A tyrosine on one of the target's strands lay in the middle of this site, with acidic side chains nearby and a tryptophan-bearing loop off to one side. The target was a WYL domain-containing protein from Vibrio xiamenensis, possibly just one domain of it, and the binder was a nanobody of 119 residues. Nothing here rests on a binding measurement, as every structure and effect was predicted.

Target sequence: MIHSIHAKTKLLITYSDQERGKIATCECAPLDVTEYTEGNKLKIGYQFWNYDGIGRGEVLYIHPKQILAIINKNEQFCPSEFVDWIPNWILPRDWGIYS

Starting nanobody: EVQLLESGGGLVQPGGSLRLSCAASGRIGRSYSLAWFRQAPGKERELVSEINVFRSISYADSVKGRFTISRDNSKNTLYLQMNSLKPEDTAVYYCNAVRFRPGGAVEYWGQGTLVTVSS

Modelled complex:
């Protein structure tokens, strides 16, 4: 994930979609990590920009345990395709004006 | 922009049931958390139930086992099924949606719907 953020490489992720009770596949851009609380424990979630399928054009929030596979696509993305807000990234990156 | 409109409130006897609906004007996608809050007269607004961005559901202790949050993606609608109602459940119930993106959150509230549980 961190390498693909720096390289601006698209990913194909396969994950357990808990809302639909199905395994789903998503072409996406890696975005960041986020902290969340489950019970009394602080955990890390992953954030992806979803390019296709159900939830296209949304930030997809996924627990690490939901991820079944990650494939680098050797296809790059441009952050201008989806960054339309002023970001505040936990993981630093050099995305020019979108850093 | 999202606008939220609650409905389904009313007067009900203790032990009764109501189903609240919250219709959204605009697509509520996976970047949103969705919640019900309530505010009784003279009290602070409190969280009743939430579906977070990871799609995990939580309930306040006072409503566990009696209330069920759900949504219908095809109708862009959030629900709260309230069973075994008690006088202490009397409040204005509010629908809440928050869109989360890295470094930014935008929060939306409905105008509320009144639930009265008469003893």
């Amino acid at each position: 994930m961190i390498h693909s953020i720096h390289a601006k490489t698209k990913l194909l992720i396969t994950y357990s979609d808990q809302e639909r009770g199905k395994i789903a596949t998503c072409e996406c851009a890696p975005l960041d990590v986020t902290e969340y609380t489950e019970g009394n424990k602080l955990k890390i979630g992953y954030q992806f920009w979803n390019y296709d399928g159900i939830g296209r054009g949304e930030v997809l929030y996924i627990h690490p345990k939901q991820i079944l596979a990650i494939i680098n696509k050797n296809e790059q993305f441009c952050p201008s395709e989806f960054v339309d807000w002023i970001p505040n990234w936990i993981l630093p990156r050099d995305w020019g004006i979108y850093s | 922009e999202v606008q939220l409109l609650e409905s389904g409130g009313g007067l009900v006897q203790p032990g009764g049931s109501l189903r609240l609906s919250c219709a959204a004007s605009g697509r509520i996608g996976r970047s949103y958390s969705l919640a019900w809050f309530r505010q009784a007269p003279g009290k602070e607004r409190e969280l009743v139930s939430e579906i977070n961005v990871f799609r995990s559901i939580s309930y306040a202790d006072s409503v566990k086992g009696r209330f069920t949050i759900s949504r219908d993606n095809s109708k862009n609608t959030l629900y709260l099924q309230m069973n075994s109602l008690k006088p202490e459940d009397t409040a204005v119930y509010y629908c809440n949606a928050v869109r989360f993106r890295p470094g930014g959150a935008v929060e939306y509230w409905g105008q509320g719907t009144l639930v009265t549980v008469s003893s």

Numbering runs sequentially along each chain and follows no antibody scheme. In the starting model, that tyrosine, Tyr61, met the nanobody's Val53 and Phe54 from CDR2 and Phe100 from CDR3. CDR1 faced the target's Asp17, Glu19 and Glu58, while CDR3 reached over to its Trp85 and Trp89. Each candidate carried one nanobody mutation and was compared with the parent sequence, meaning the best design up to that point.

Phe100Glu, in CDR3, left the prediction essentially unchanged. The phenylalanine had rested against the target's Tyr61 and hydrogen-bonded to it through the backbone. Glutamate gave up the ring contact but kept the bond, which suggested that the main chain mattered more here than the side chain. The parent sequence stayed as it was.

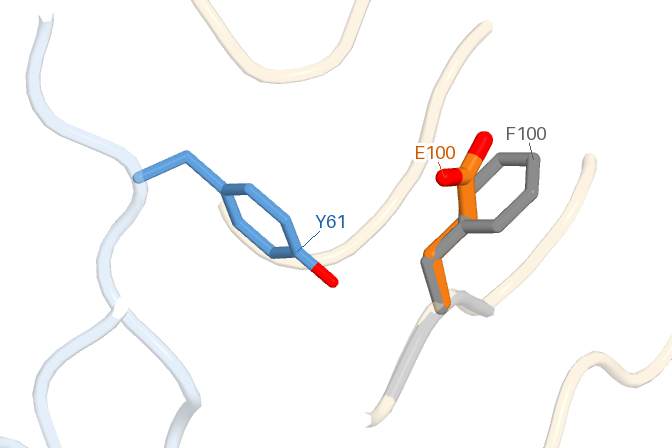
Phe100Glu beside the target's Tyr61, with the old side chain in gray, the new one in orange and target residues in blue. Throughout, dashed lines are the polar contacts of just the one model drawn; the description keeps to bonds found in a majority of the models.

Arg55Tyr, in CDR2, brought a predicted loss and was dropped. Arginine had lain against the target's Glu19, and tyrosine kept that contact while adding a hydrogen bond. However, the nanobody's framework Arg71 lost its salt bridge to Glu19, and its Ser31 lost a hydrogen bond to the target's Glu58. The stiff ring may have disturbed more than its new bond was worth.

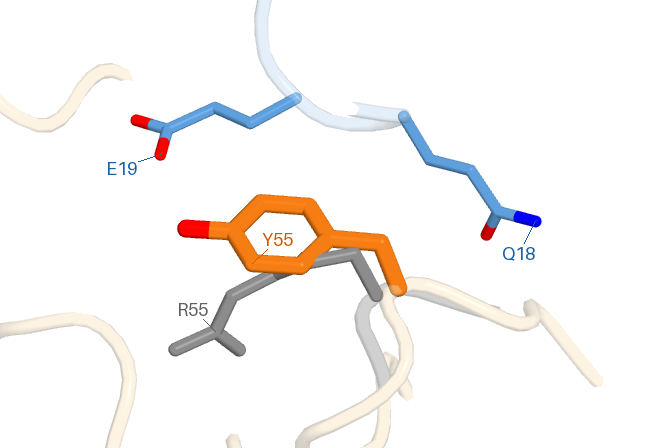
Arg55Tyr with the target's Gln18 and Glu19.

With Arg101Val in CDR3, there was no real predicted change. Arginine had touched the target's Val59 and Trp85 and formed a salt bridge with Asp84, whereas valine retained only the Trp85 contact. The salt bridge therefore looked dispensable, perhaps because ion pairs near solvent often barely repay the cost of shedding water. Arginine remained in the parent sequence.

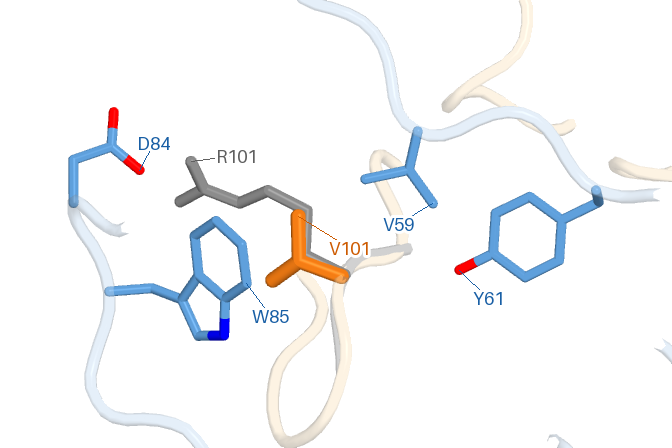
Arg101Val among the target's Val59, Tyr61, Asp84 and Trp85.

Ser56Asp, in CDR2, produced a predicted gain. Serine had only grazed the target's His63, but aspartate formed a hydrogen bond with it. A carboxylate reaches a little farther than a serine hydroxyl and is a good acceptor for a histidine NH, which probably explained the benefit. This candidate became the parent sequence.

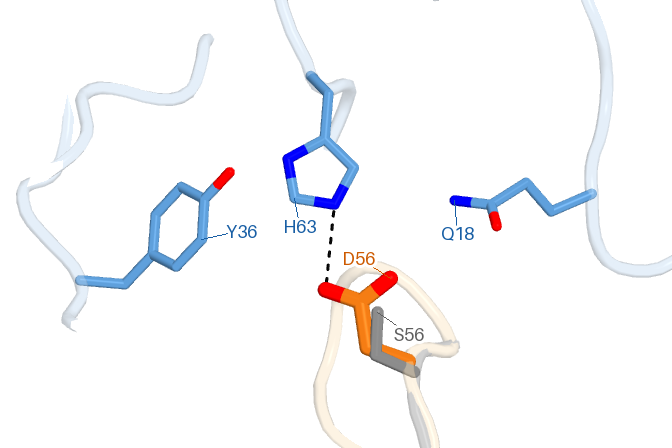
Ser56Asp near the target's Gln18, Tyr36 and His63.

Phe100Glu was then tried with Asp56 in place, and the prediction again held level. As before, the side-chain contact with the target's Tyr61 disappeared while the backbone hydrogen bond survived. Seeing this in a second background strengthened the case that the ring contributed little. The mutation was not kept.

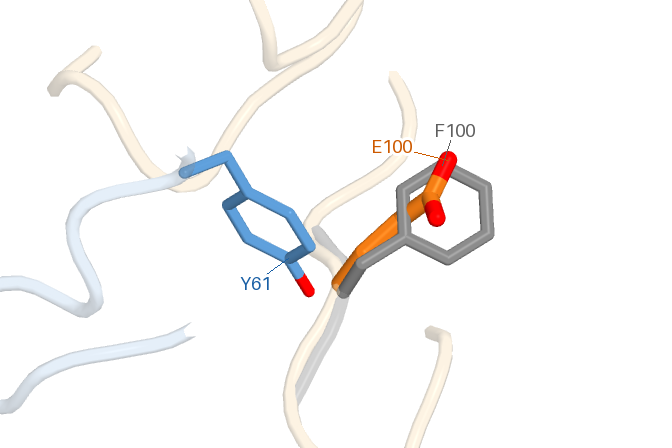
Phe100Glu in the Asp56 background, next to the target's Tyr61.

For Gly104Asn, in CDR3, the result was a predicted gain. Glycine had made no consistent contact, while asparagine settled against the target's Trp85. A flat amide can lie comfortably on an indole ring, and replacing glycine may also have steadied the loop. Elsewhere, the nanobody's Ser31 picked up a hydrogen bond to the backbone of the target's Val59. Asn104 joined Asp56 in the parent sequence.

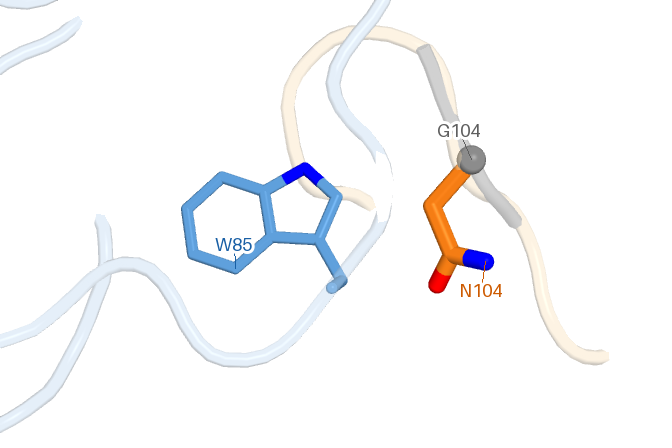
Gly104Asn alongside the target's Trp85.

Next door, Gly103Arg caused a large predicted loss. Glycine had brushed the target's Ile86 and Asn88, and arginine made fuller contact with Asn88 and Ile90. But the nanobody's Pro102 lost its main-chain hydrogen bond with Asn88, and both its Arg101 and Ser31 lost contacts with the target's Val59. The loop seemingly needed glycine's small size or backbone freedom to sit properly, so glycine stayed.

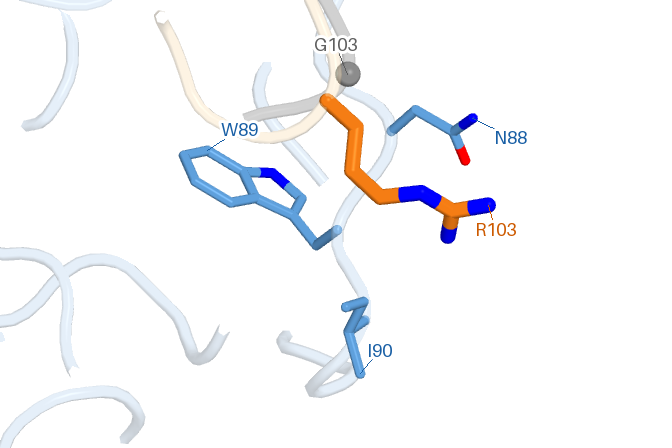
Gly103Arg with the target's Asn88, Trp89 and Ile90.

A predicted loss followed Phe54Leu in CDR2. Phenylalanine had filled a pocket lined by the target's Thr34, Tyr36, Gly45, Tyr61, Ile62 and His63. Leucine held on to most of that lining but no longer reached Thr34 or Gly45. Being hydrophobic was apparently not enough, since the shorter side chain left part of the space unfilled. The candidate was set aside.

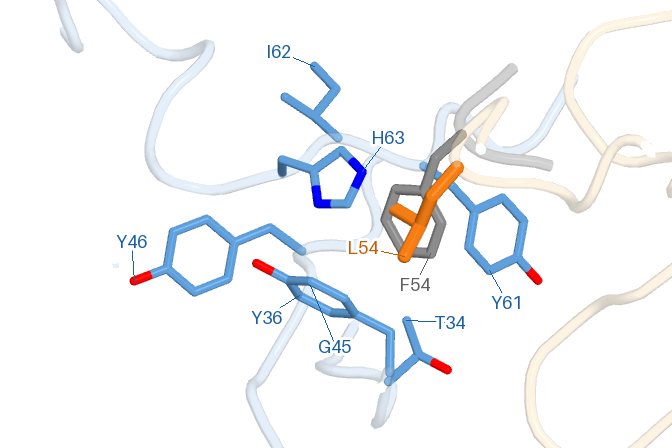
Phe54Leu amid the target's Thr34, Tyr36, Gly45, Tyr46, Tyr61, Ile62 and His63.

Ser31Tyr, in CDR1, came out as a predicted loss. Serine had hydrogen-bonded to the target's Glu58 through both its backbone and its hydroxyl, and to the backbone of Val59 as well. Tyrosine replaced those bonds with looser surface contact against Glu58, Val59 and Tyr61. A short polar residue, able to get close to the strand, seemed the better fit, and serine was retained.

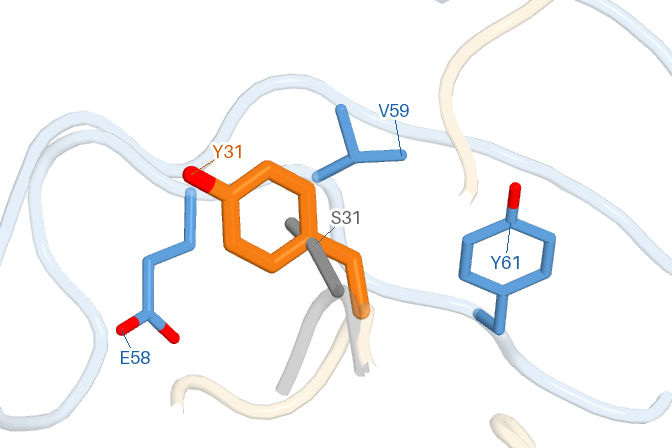
Ser31Tyr against the target's Glu58, Val59 and Tyr61.

Arg101Pro led to a large predicted loss and was discarded. Arginine's contacts with the target's Val59, Asp84 and Trp85 all vanished, leaving proline in faint contact with Tyr61. The nanobody's Pro102 also lost its main-chain bond to the target's Asn88, and its Ser31 lost the bonds to Glu58. Since valine had been tolerated without the salt bridge, the likelier causes were the missing Trp85 contact and a loop distorted by consecutive prolines.

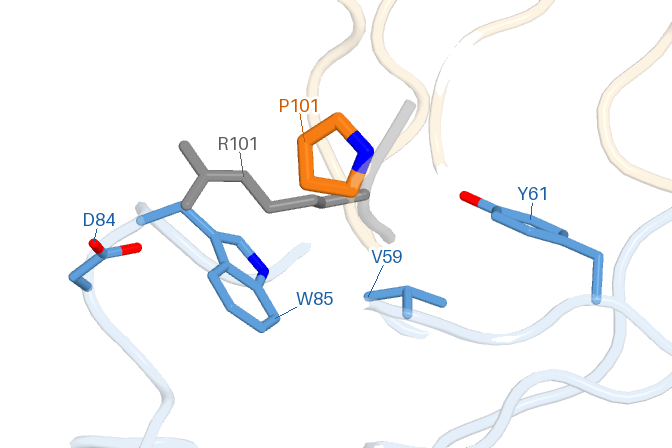
Arg101Pro with the target's Val59, Tyr61, Asp84 and Trp85.

Back in CDR2, Phe54Arg gave a large predicted loss. Of the pocket that phenylalanine had occupied, arginine touched only the target's Tyr36 and Tyr61. It had ample length, but a flexible, charged chain was presumably a poor substitute for a flat nonpolar ring in such a sheltered spot. Phe54 stayed.

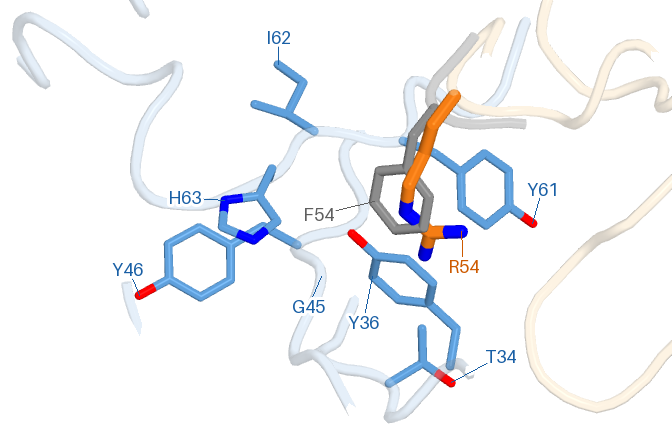
Arg54 and the phenylalanine it replaced in Phe54Arg, with the target's Thr34, Tyr36, Gly45, Tyr61, Ile62 and His63.

Arg27Lys, in CDR1, made no appreciable predicted difference. Although Arg27 had paired with the target's Glu58 in the starting model, in this parent sequence it merely skimmed Gly55, Arg56 and Glu58. Lysine found a hydrogen bond to the backbone of the target's Ile54, with no evident benefit. Either basic residue appeared acceptable at this loosely engaged position, and arginine was left in place.

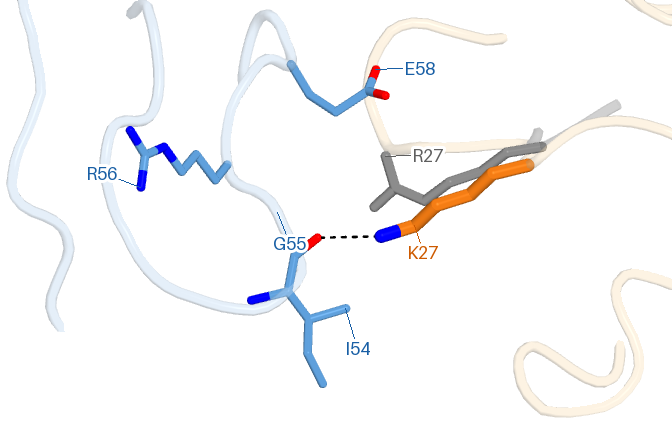
Arg27Lys near the target's Ile54, Gly55, Arg56 and Glu58.

Gly29Glu, also in CDR1, registered a predicted loss. Glycine had scarcely touched the target's Glu58, whereas glutamate pressed against it and brought like charges together. The nanobody's Ser31 lost its backbone bond to Glu58 and its bond to Val59, and its Arg30 lost close packing with the target's Glu19. Repulsion was a plausible cause, though removing a flexible glycine could also have contributed. The mutation was not carried forward.

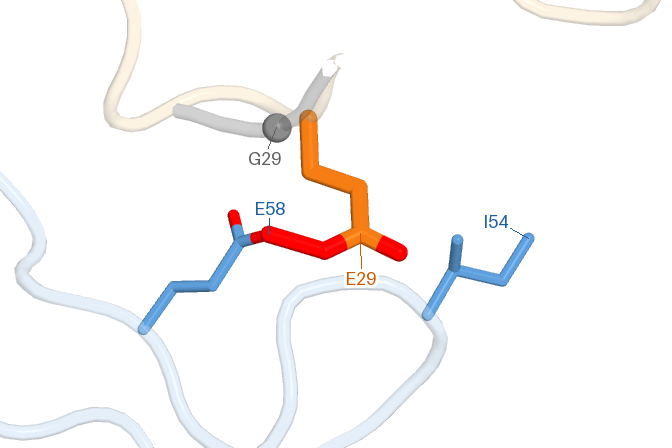
Gly29Glu beside the target's Ile54 and Glu58.

The prediction stayed about even with Arg55Ser. In this parent sequence, the CDR2 arginine both touched the target's Glu19 and formed a salt bridge with it, while serine kept only the touch. That implied the earlier trouble with tyrosine came from its bulk or shape rather than from the missing positive charge. The parent sequence kept Arg55.

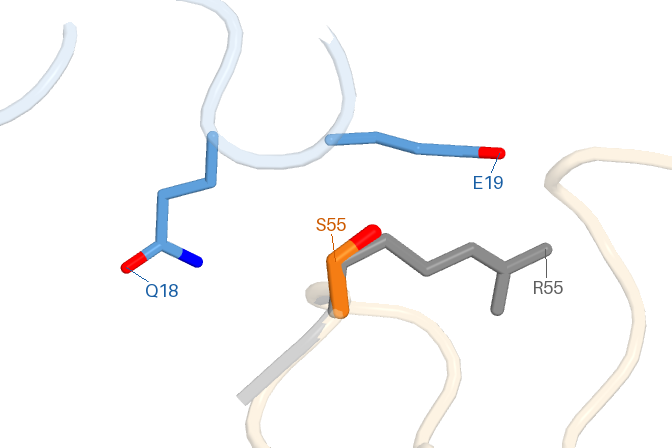
Arg55Ser with the target's Gln18 and Glu19.

Phe54Ile resulted in a large predicted loss and was rejected. Isoleucine contacted only the target's Tyr36 and His63, giving up Thr34, Gly45, Tyr61 and Ile62. The nanobody's Asp56 also ended up near the like-charged Glu38 of the target. Isoleucine branches closer to the backbone than leucine, which may explain why it reached less of the pocket and fared worse despite having the same mass.

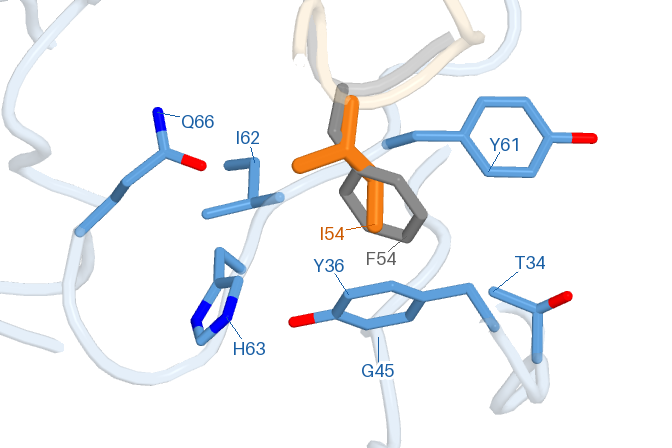
Phe54Ile with the target's Thr34, Tyr36, Gly45, Tyr61, Ile62, His63 and Gln66.

Arg30Ser, in CDR1, yielded a predicted gain. Arginine had formed salt bridges with the target's Asp17 and Glu19 and lain against the latter. Serine surrendered these, instead hydrogen-bonding to the backbone of Val59 and nestling against Leu60. A close fit to the strand was apparently worth more than ion pairs made by a long, mobile side chain. This candidate became the parent sequence.

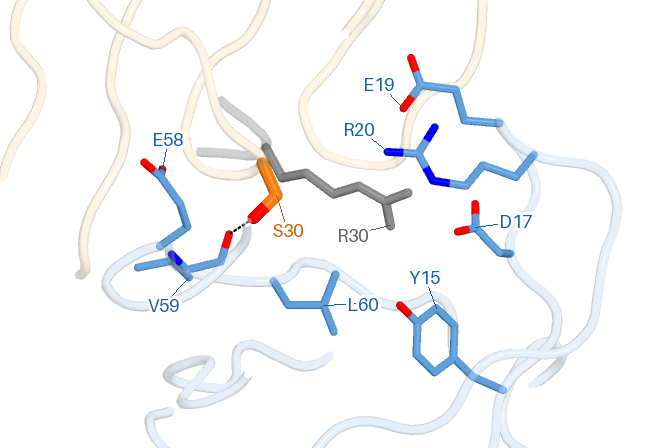
Arg30Ser among the target's Tyr15, Asp17, Glu19, Arg20, Glu58, Val59 and Leu60.

That made the best design the one combining Arg30Ser, Ser56Asp and Gly104Asn. It showed a large predicted gain over the starting nanobody, and its interface was modelled with confidence.

Final nanobody: EVQLLESGGGLVQPGGSLRLSCAASGRIGSSYSLAWFRQAPGKERELVSEINVFRDISYADSVKGRFTISRDNSKNTLYLQMNSLKPEDTAVYYCNAVRFRPGNAVEYWGQGTLVTVSS

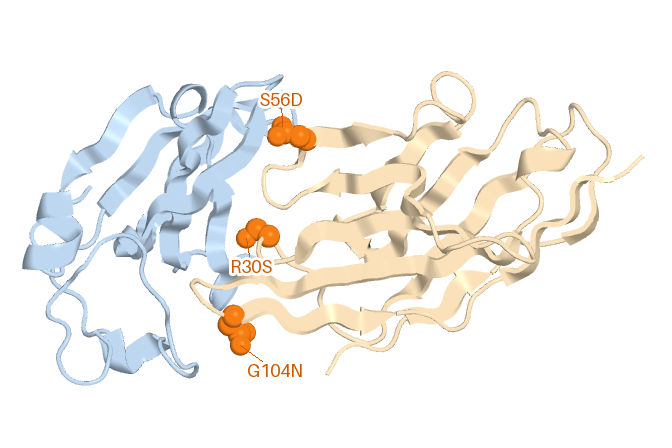
The whole final complex, with the target in pale blue, the nanobody in pale orange and the side chains that differ from the start as orange spheres.

Taken together, the predictions favored a binder with a flat aromatic ring at position 54, filling the pocket around the target's Tyr36, Tyr61 and His63. Leucine, isoleucine and arginine all fell short of phenylalanine there. They also favored small hydrogen-bonding residues at binder positions 30 and 31, close to the target's Glu58 and Val59, and an aspartate at 56 to meet its His63. In CDR3, the preferred arrangement had Pro102 against the target's Trp85 and Trp89 and bonded to the Asn88 backbone, followed by glycine at 103 and an asparagine at 104 lying on Trp85.

The models were more relaxed about binder positions 27, 55, 100 and 101, which accepted lysine, serine, glutamate and valine respectively, and the salt bridges made from 30, 55 and 101 all appeared expendable. What the predictions argued against was tyrosine at 31 or 55, a long side chain at 103, proline at 101, and an acid at 29 facing the target's Glu58.